Shaping an antibody against a Parcubacteria Nudix protein

A phenylalanine on a short helix, surrounded by side chains from both antibody chains, marks this site on a Nudix hydrolase domain-containing protein from the Parcubacteria group. All structures and binding effects here are model predictions, not experimental findings.

Target: MTSKVSKSIGAIVVNDQHDVLLLFRTFQRFWEFPKEKPHPGESEDATLRRGLKEEIGVEKFEFIQPFREEVYFDFQLGDEMINRQITYFAVHTNDSIKISEEHSQVGWFTFEKAKERLQFDNYRRLVDKLQTVLPKSPFKRA

Starting antibody Fv: VH: QVQLKESGPGILQPSQTLSLTCSFSGFSMSTPGIAVSWIRQPSGKGLEWLAHIWWNDKKYYNPSLKSRLKISKDTSNNQVFLKITSVDTADTATYYCVQHPNDYWGQGTSVTVSS VL: DIVLTQSPGSLAVSLGQRATISCRASESVFDDIFLNLHWYQQKPGQPPKLLIYRASILESGIPDRFSGSGSRTDFTLTINPVEADDVATYYCQQINQYPWTFGAGTKLEIK

Computed backbone of the complex, before any changes:
Amino acid sequence: MTSKVSKSIGAIVVNDQHDVLLLFRTFQRFWEFPKEKPHPGESEDATLRRGLKEEIGVEKFEFIQPFREEVYFDFQLGDEMINRQITYFAVHTNDSIKISEEHSQVGWFTFEKAKERLQFDNYRRLVDKLQTVLPKSPFKRA
Amino acid sequence: QVQLKESGPGILQPSQTLSLTCSFSGFSMSTPGIAVSWIRQPSGKGLEWLAHIWWNDKKYYNPSLKSRLKISKDTSNNQVFLKITSVDTADTATYYCVQHPNDYWGQGTSVTVSS
Amino acid sequence: DIVLTQSPGSLAVSLGQRATISCRASESVFDDIFLNLHWYQQKPGQPPKLLIYRASILESGIPDRFSGSGSRTDFTLTINPVEADDVATYYCQQINQYPWTFGAGTKLEIK
Repeated sequence: MTSKVSKSIGAIVVNDQHDVLLLFRTFQRFWEFPKEKPHPGESEDATLRRGLKEEIGVEKFEFIQPFREEVYFDFQLGDEMINRQITYFAVHTNDSIKISEEHSQVGWFTFEKAKERLQFDNYRRLVDKLQTVLPKSPFKRA
Repeated sequence: QVQLKESGPGILQPSQTLSLTCSFSGFSMSTPGIAVSWIRQPSGKGLEWLAHIWWNDKKYYNPSLKSRLKISKDTSNNQVFLKITSVDTADTATYYCVQHPNDYWGQGTSVTVSS
Repeated sequence: DIVLTQSPGSLAVSLGQRATISCRASESVFDDIFLNLHWYQQKPGQPPKLLIYRASILESGIPDRFSGSGSRTDFTLTINPVEADDVATYYCQQINQYPWTFGAGTKLEIK
């Protein structure tokens, strides 16, 4: 049995109303957060900025801190074990979202509706953790 | 309720252009993330993916037939089209349209290219 | 192109027994998250019907006597127990890379 580690950088993206952005992978029927694999030597910050631009067209954002959470997945593929780690940051943006058809459709969801769509307990726990660090009121009132 | 229905000429001659229409209801090609594929199946044989078109009009073709295929859509009339130029007897098959992500299939339309 | 090789080409199984259908891909269909391999059932005169997506996820409305498993290149569809309604041809499909490709099919019959 061999073991391989795969690392990615992702973001939980929040708007002024505290809605969470989810992406839908059409052919895999799966709701997820935006994420990206680092290039060799690329920092977490650089990977995140590139990934947000490429996947959802977001260039202007602010980090929501403190929030840096690691999520782990193990995949058993025959004799091979794949250990996947995704490090999630939380960001706030007012940019318009632009997706490609190959990667997803997009939706803004309340925290509760986001958790209904997410298939993994660890993703739902990320949303819960984010709620603990957000202001009690929306960033801006309409 | 999602429904798709293919229509075509039934029979045509070699060298002609095959024109197929997928008419559907229960979804719209204006919805982000929706795609429609064309897949064919010769009688008693396997399935071959031909092309698909995304809601934003991006198109992908099977390279083995790409020079002969043209996919297009009419979003307002809930239709997707496929043209296959210069048909031969090898193009004889049942042709299906398929909606993604929900994997709804039409009933198929039989096309015979008679020699 | 990813070539999918199904075996056996045909299979006869007694009612109530287990049927096992194999699909081998010429290249990995794992995209670092998902196994992009689907299983379809097709009865004569009908379009294919999706049974299993992402190698192992049962489509809504499909009985749990159907199951799928596999690794990067080697996949199995299992029907247990086989019922009369399962007489059909079964296809695997990969959507890991273009062009999307299908296996040649496995015909299941009742012994």

Numbering runs sequentially along each chain. Antibody residues are marked heavy or light; all others are the target's, including that phenylalanine, Phe27. Each design modifies the baseline, the best sequence so far.

Heavy Pro101, in CDR-H3, rests against Phe24 and Thr26, and its backbone hydrogen-bonds to Arg29. Is binding worse or better with heavy P101A?

Prediction: Worse. Alanine keeps the hydrogen bond but loses the packing, which suggests the proline ring matters.

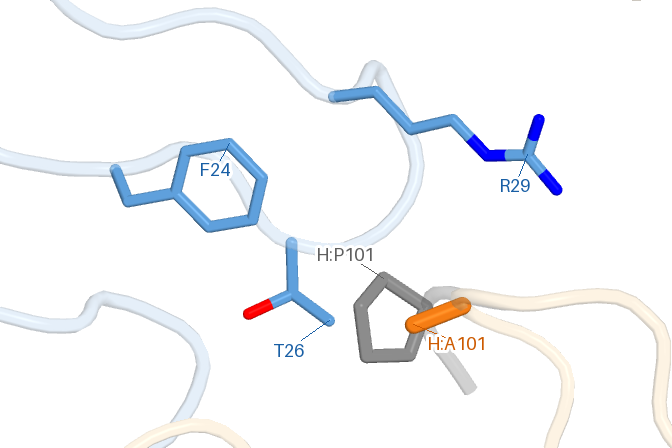
Heavy P101A near Phe24, Thr26 and Arg29, with old side chains gray, new ones orange and target residues blue. Each close-up shows one of several predicted models, with close polar atoms joined by dashes; some don't hold up in repeat predictions, and the text doesn't count them.

Heavy P101L + D103P replaces that same proline and an aspartate that grazes Arg29. Does it improve recognition of the target?

Prediction: No, recognition worsens greatly. No reliable bound arrangement emerges. Moving a proline may distort the loop, though neither replacement is tested alone.

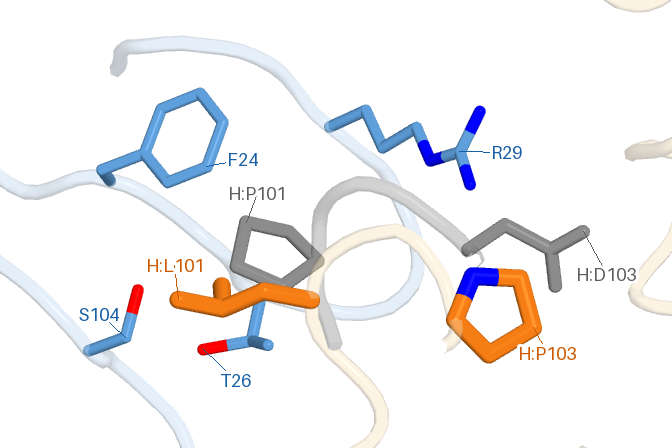
Heavy P101L + D103P near Phe24, Thr26, Arg29 and Ser104.

Heavy Trp54 contacts Thr26 and Phe27, while light Phe34 lies against Arg25, Gln28 and Phe30. Can you tell whether binding gets worse or better with heavy W54Y + light F34Q?

Prediction: Worse, most likely. The tyrosine trades Thr26 for Glu101, the glutamine retains only Gln28, and light Asp31 loses its salt bridge to Arg25. Removing the light-chain ring is a plausible, unproven cause.

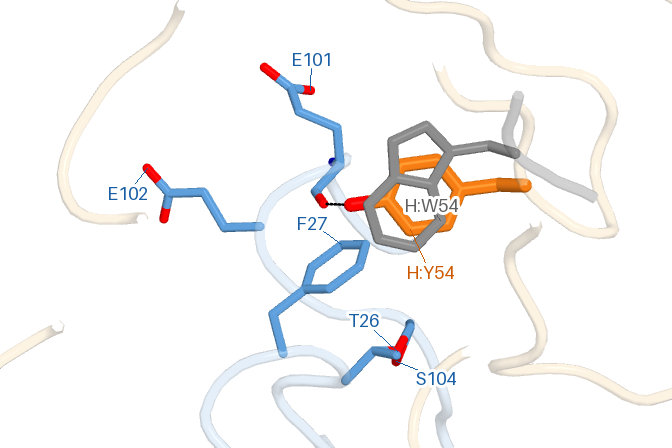
Heavy W54Y near Thr26, Phe27, Glu101 and Ser104.

In CDR-L1, light Phe30 touches Phe75 and Leu77, and light Ile33 touches Lys35. Which bin fits light F30I + I33W: stronger binder, weaker binder or no change?

Prediction: No change. Isoleucine keeps the phenylalanine's partners, and tryptophan reaches a largely hydrophobic patch including Phe73, Phe75 and Phe120. The added contacts bring no evident benefit.

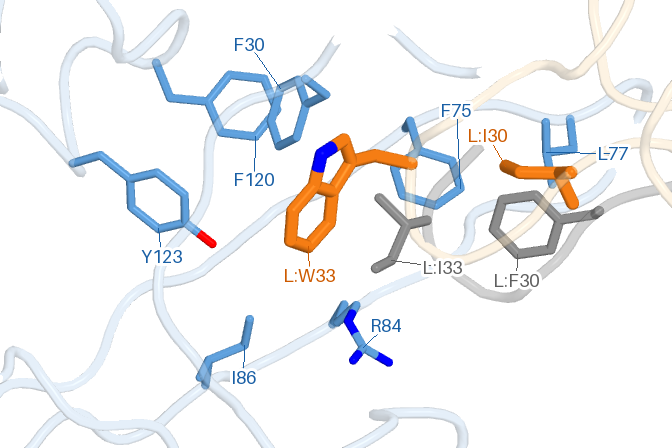
Light F30I + I33W near the target's Phe30, Phe75, Leu77 and Phe120.

Light F34Y adds a hydroxyl to the ring lying against Arg25, Gln28 and Phe30. Is it an improvement or a regression?

Prediction: Neither; it performs on par. Tyrosine loses Gln28 but still covers Arg25 and Phe30, apparently enough.

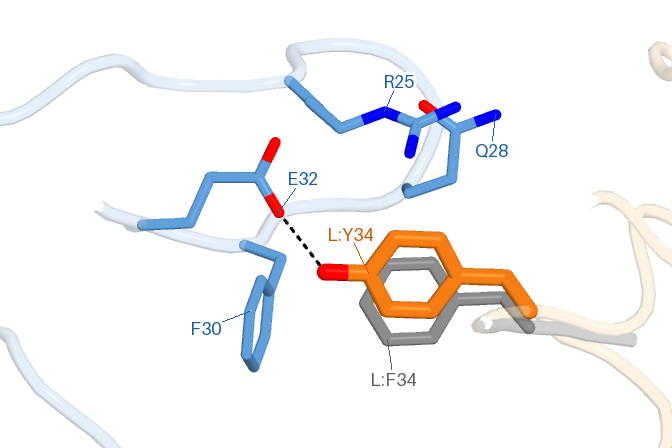
Light F34Y near Arg25, Gln28, Phe30 and Glu32.

Light Tyr53, in the framework, leans on Arg29, and light Ile95, in CDR-L3, on Phe27. Is binding worse or better with light Y53V + I95V?

Prediction: Worse. Both valines keep those partners, but heavy Ala35 loses touch with Phe27. Shorter side chains may fit more loosely.

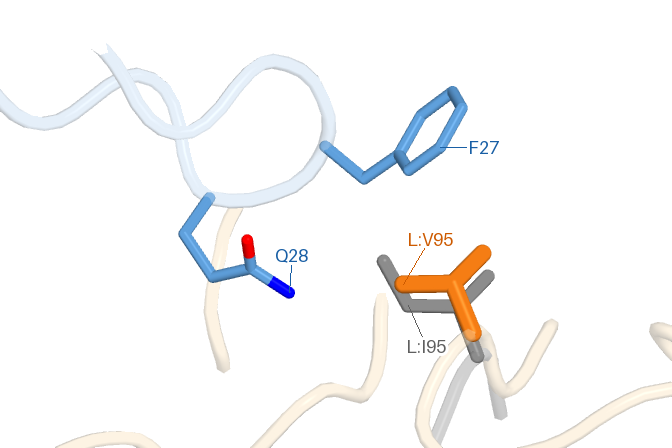
Light I95V near Phe27 and Gln28.

Light Y53M + W100F replaces the tyrosine beside Arg29 and a CDR-L3 tryptophan beside Phe27. Does it improve recognition?

Prediction: Yes, recognition improves, and this becomes the baseline. Methionine reaches Gln28 as well as Arg29, and phenylalanine stays against Phe27. Hydrogen bonds from heavy Tyr60 and light Arg54 disappear, so a better packing fit may be responsible.

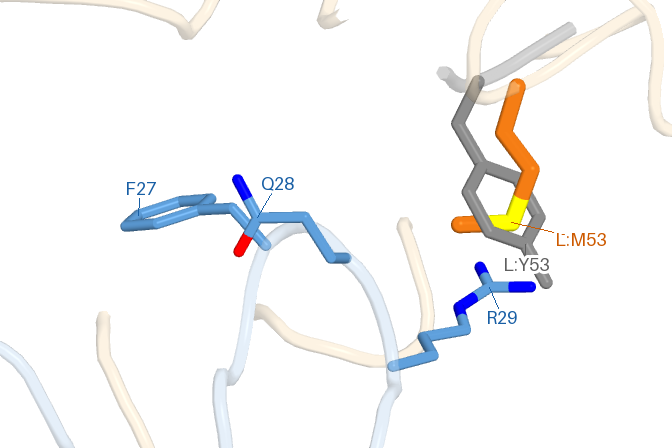
Light Y53M near Phe27, Gln28 and Arg29.

Light Phe30 covers Phe75 and Leu77, and light Asn36 hydrogen-bonds to Gln28. Does binding get worse or better with light F30P + N36K?

Prediction: Much worse, most likely. Proline makes no lasting contact, lysine sits near the similarly positive Arg25, and salt bridges to Arg25 and Lys37 vanish. Lost packing and charge repulsion could both contribute.

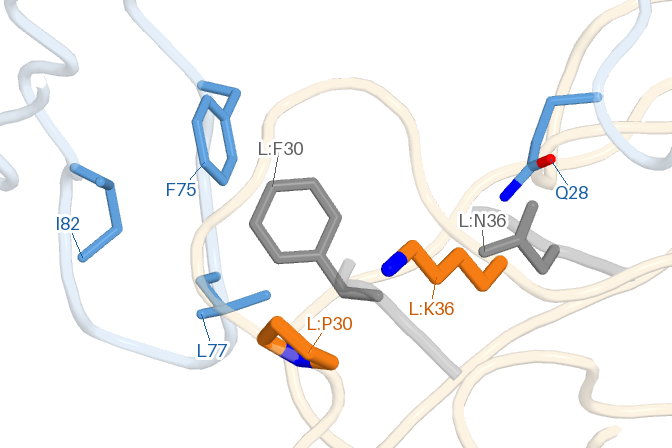
Light F30P + N36K near Gln28, Phe75, Leu77 and Ile82.

Heavy Asn102 only brushes Arg29. Does heavy N102D make a stronger binder, a weaker one or no change?

Prediction: No change. Despite its complementary charge, aspartate remains at the fringe of Arg29 and forms no salt bridge.

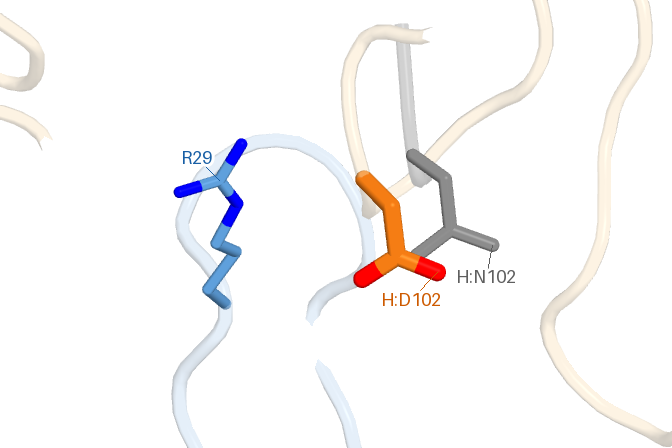
Heavy N102D near Arg29.

Heavy Trp55 now rests on Ser104, and light Met53 on Gln28 and Arg29. Is heavy W55Y + light M53Y an improvement or a regression?

Prediction: Neither. Heavy Tyr55 adds a hydrogen bond to the Ser104 backbone, while light Tyr53 gives up Gln28. The effects may cancel, or light Met53 may matter little. The baseline keeps it.

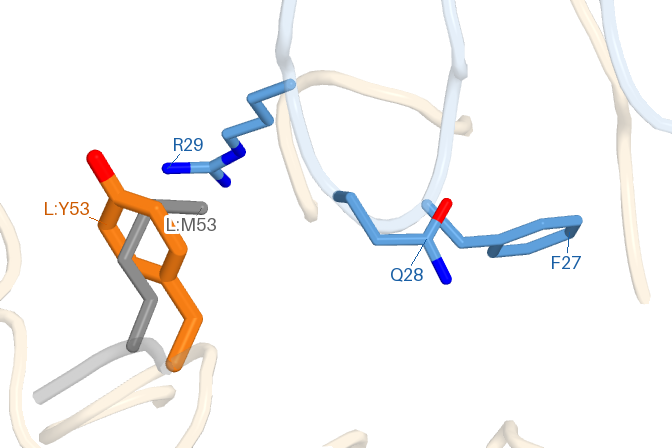
Light M53Y near Phe27, Gln28 and Arg29.

In CDR-H2, heavy Trp54 contacts Thr26, Phe27 and Ser104, while heavy Tyr60 scarcely reaches Glu101. Is binding worse or better with heavy W54F + Y60W?

Prediction: Better, and both replacements join the baseline. Phenylalanine keeps the same partners and the larger tryptophan lies against Glu101. Heavy Lys58 gains a salt bridge to Glu101, and heavy Trp55 a hydrogen bond to the Ser104 backbone. Together, the replacements seem to seat the loop more closely.

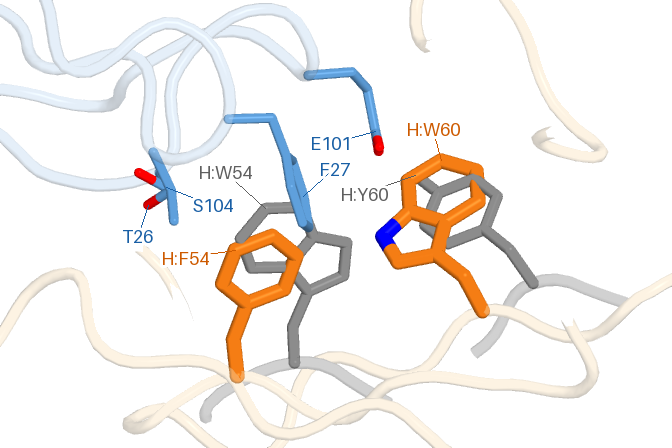
Heavy W54F + Y60W near Thr26, Phe27, Glu101 and Ser104.

Heavy His52 borders Phe27. Does heavy H52L improve recognition?

Prediction: No; recognition is unaffected. Leucine also meets Phe27, suggesting that bulk matters more here than histidine's polarity.

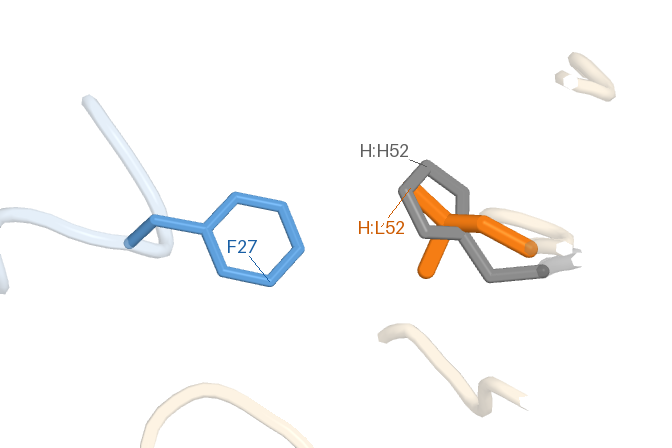
Heavy H52L near Phe27.

Light Asp31 forms a salt bridge with Arg25. Can you tell whether binding gets worse or better with light D31E?

Prediction: Better, most likely, and it enters the baseline. The longer glutamate loses that bridge and approaches the similarly negative Glu102, so its own contacts do not explain the gain. Shifting neighbors might: light Asp32 switches from Lys37 to Lys35, and light Ile33 moves onto the target's Phe30.

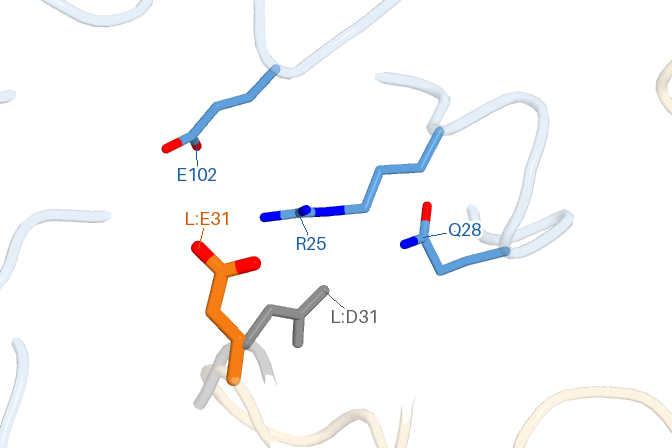
Light D31E near Arg25, Gln28 and Glu102.

Light Phe30 contacts Phe75, Leu77 and Ile82; light Phe34 contacts Arg25, Gln28 and the target's Phe30. Which bin fits light F30W + F34Y: stronger, weaker or no change?

Prediction: Weaker binder. Tryptophan keeps the same partners, and tyrosine exchanges Gln28 for a hydrogen bond to Glu32. Since light F34Y alone is neutral on an earlier baseline, the tryptophan's bulk or the combination may be responsible.

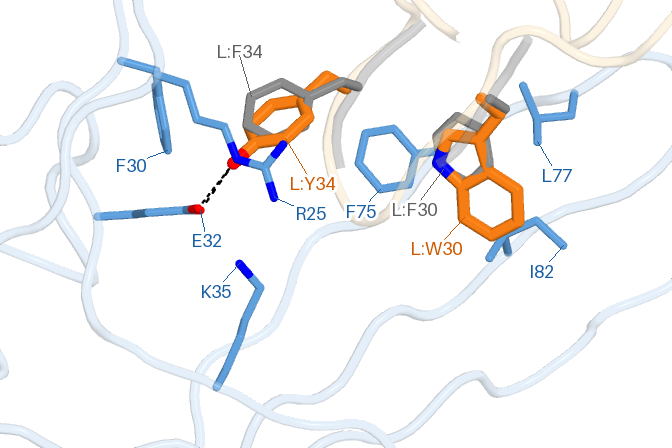
Light F30W + F34Y near the target's Arg25, Phe30, Glu32, Phe75 and Leu77.

Heavy Pro101 fits against Phe24, Thr26 and Arg29, and light Arg54 hydrogen-bonds to the Gln28 backbone. Is heavy P101T + light R54V an improvement or a regression?

Prediction: A regression. Threonine retains only the backbone bond to Arg29, and valine touches Gln28 without hydrogen-bonding. The lost proline packing echoes the alanine design, though either replacement could contribute.

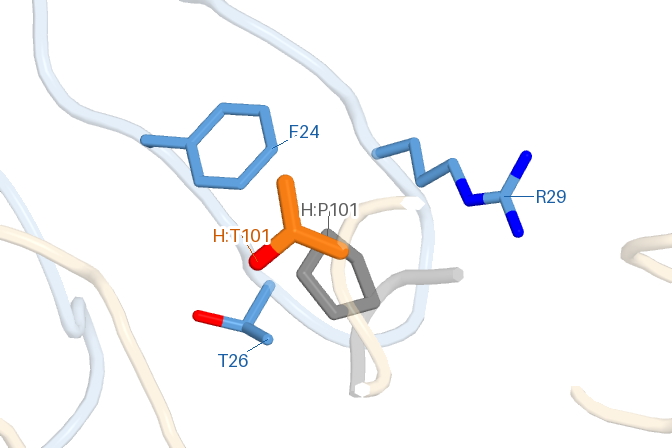
Heavy P101T near Phe24, Thr26 and Arg29.

Heavy Asn102 still only skims Arg29. Is binding worse or better with heavy N102D on the present baseline?

Prediction: Neither; unchanged. Aspartate again hardly meets Arg29, probably too peripheral for its charge to count.

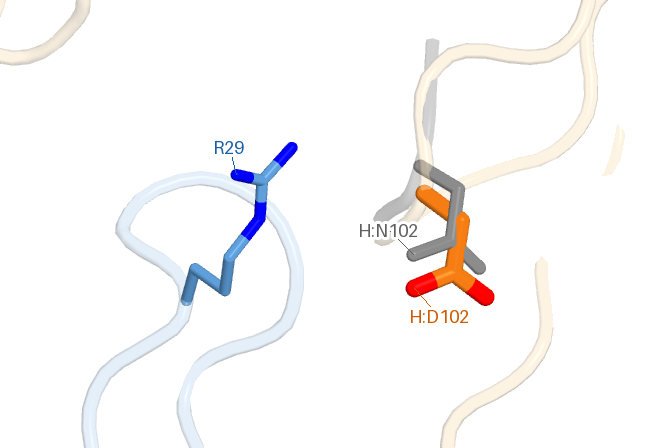
Heavy N102D beside Arg29.

The best design overall carries heavy W54F + Y60W and light D31E + Y53M + W100F. It is predicted to bind far better than the start, with a confidently modelled interface.

Its sequence: VH: QVQLKESGPGILQPSQTLSLTCSFSGFSMSTPGIAVSWIRQPSGKGLEWLAHIFWNDKKWYNPSLKSRLKISKDTSNNQVFLKITSVDTADTATYYCVQHPNDYWGQGTSVTVSS VL: DIVLTQSPGSLAVSLGQRATISCRASESVFEDIFLNLHWYQQKPGQPPKLLIMRASILESGIPDRFSGSGSRTDFTLTINPVEADDVATYYCQQINQYPFTFGAGTKLEIK

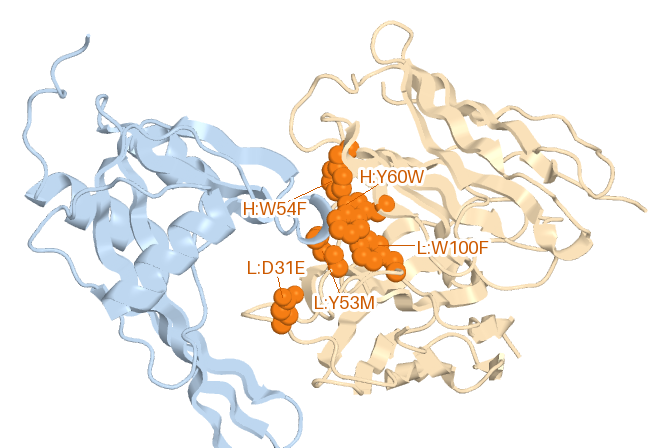
The final complex, with the target pale blue, the antibody pale orange and side chains that differ from the start as orange spheres.

What does this target want from a binder? The predictions favor enclosing Phe27 with aromatic or hydrophobic side chains: phenylalanine at heavy 54 and light 100, isoleucine at light 95, and histidine or leucine at heavy 52. They favor proline at heavy 101 against Phe24 and Thr26, and heavy Trp60 and Lys58 beside Glu101.

On the light chain, they favor a medium-sized hydrophobic residue at 30 for Phe75 and Leu77, an aromatic ring at 34 for Arg25 and the target's Phe30, and glutamate at 31, with Asp32 facing the target's basic residues. Light Asn36 and Arg54 supply hydrogen bonds to Gln28, and methionine or tyrosine at light 53 covers Arg29.

They argue against replacing heavy Pro101. More tentatively, because these replacements come in pairs, they discourage valines at light 53 and 95, proline or tryptophan at light 30, glutamine at light 34, and a positive charge at light 36 near Arg25.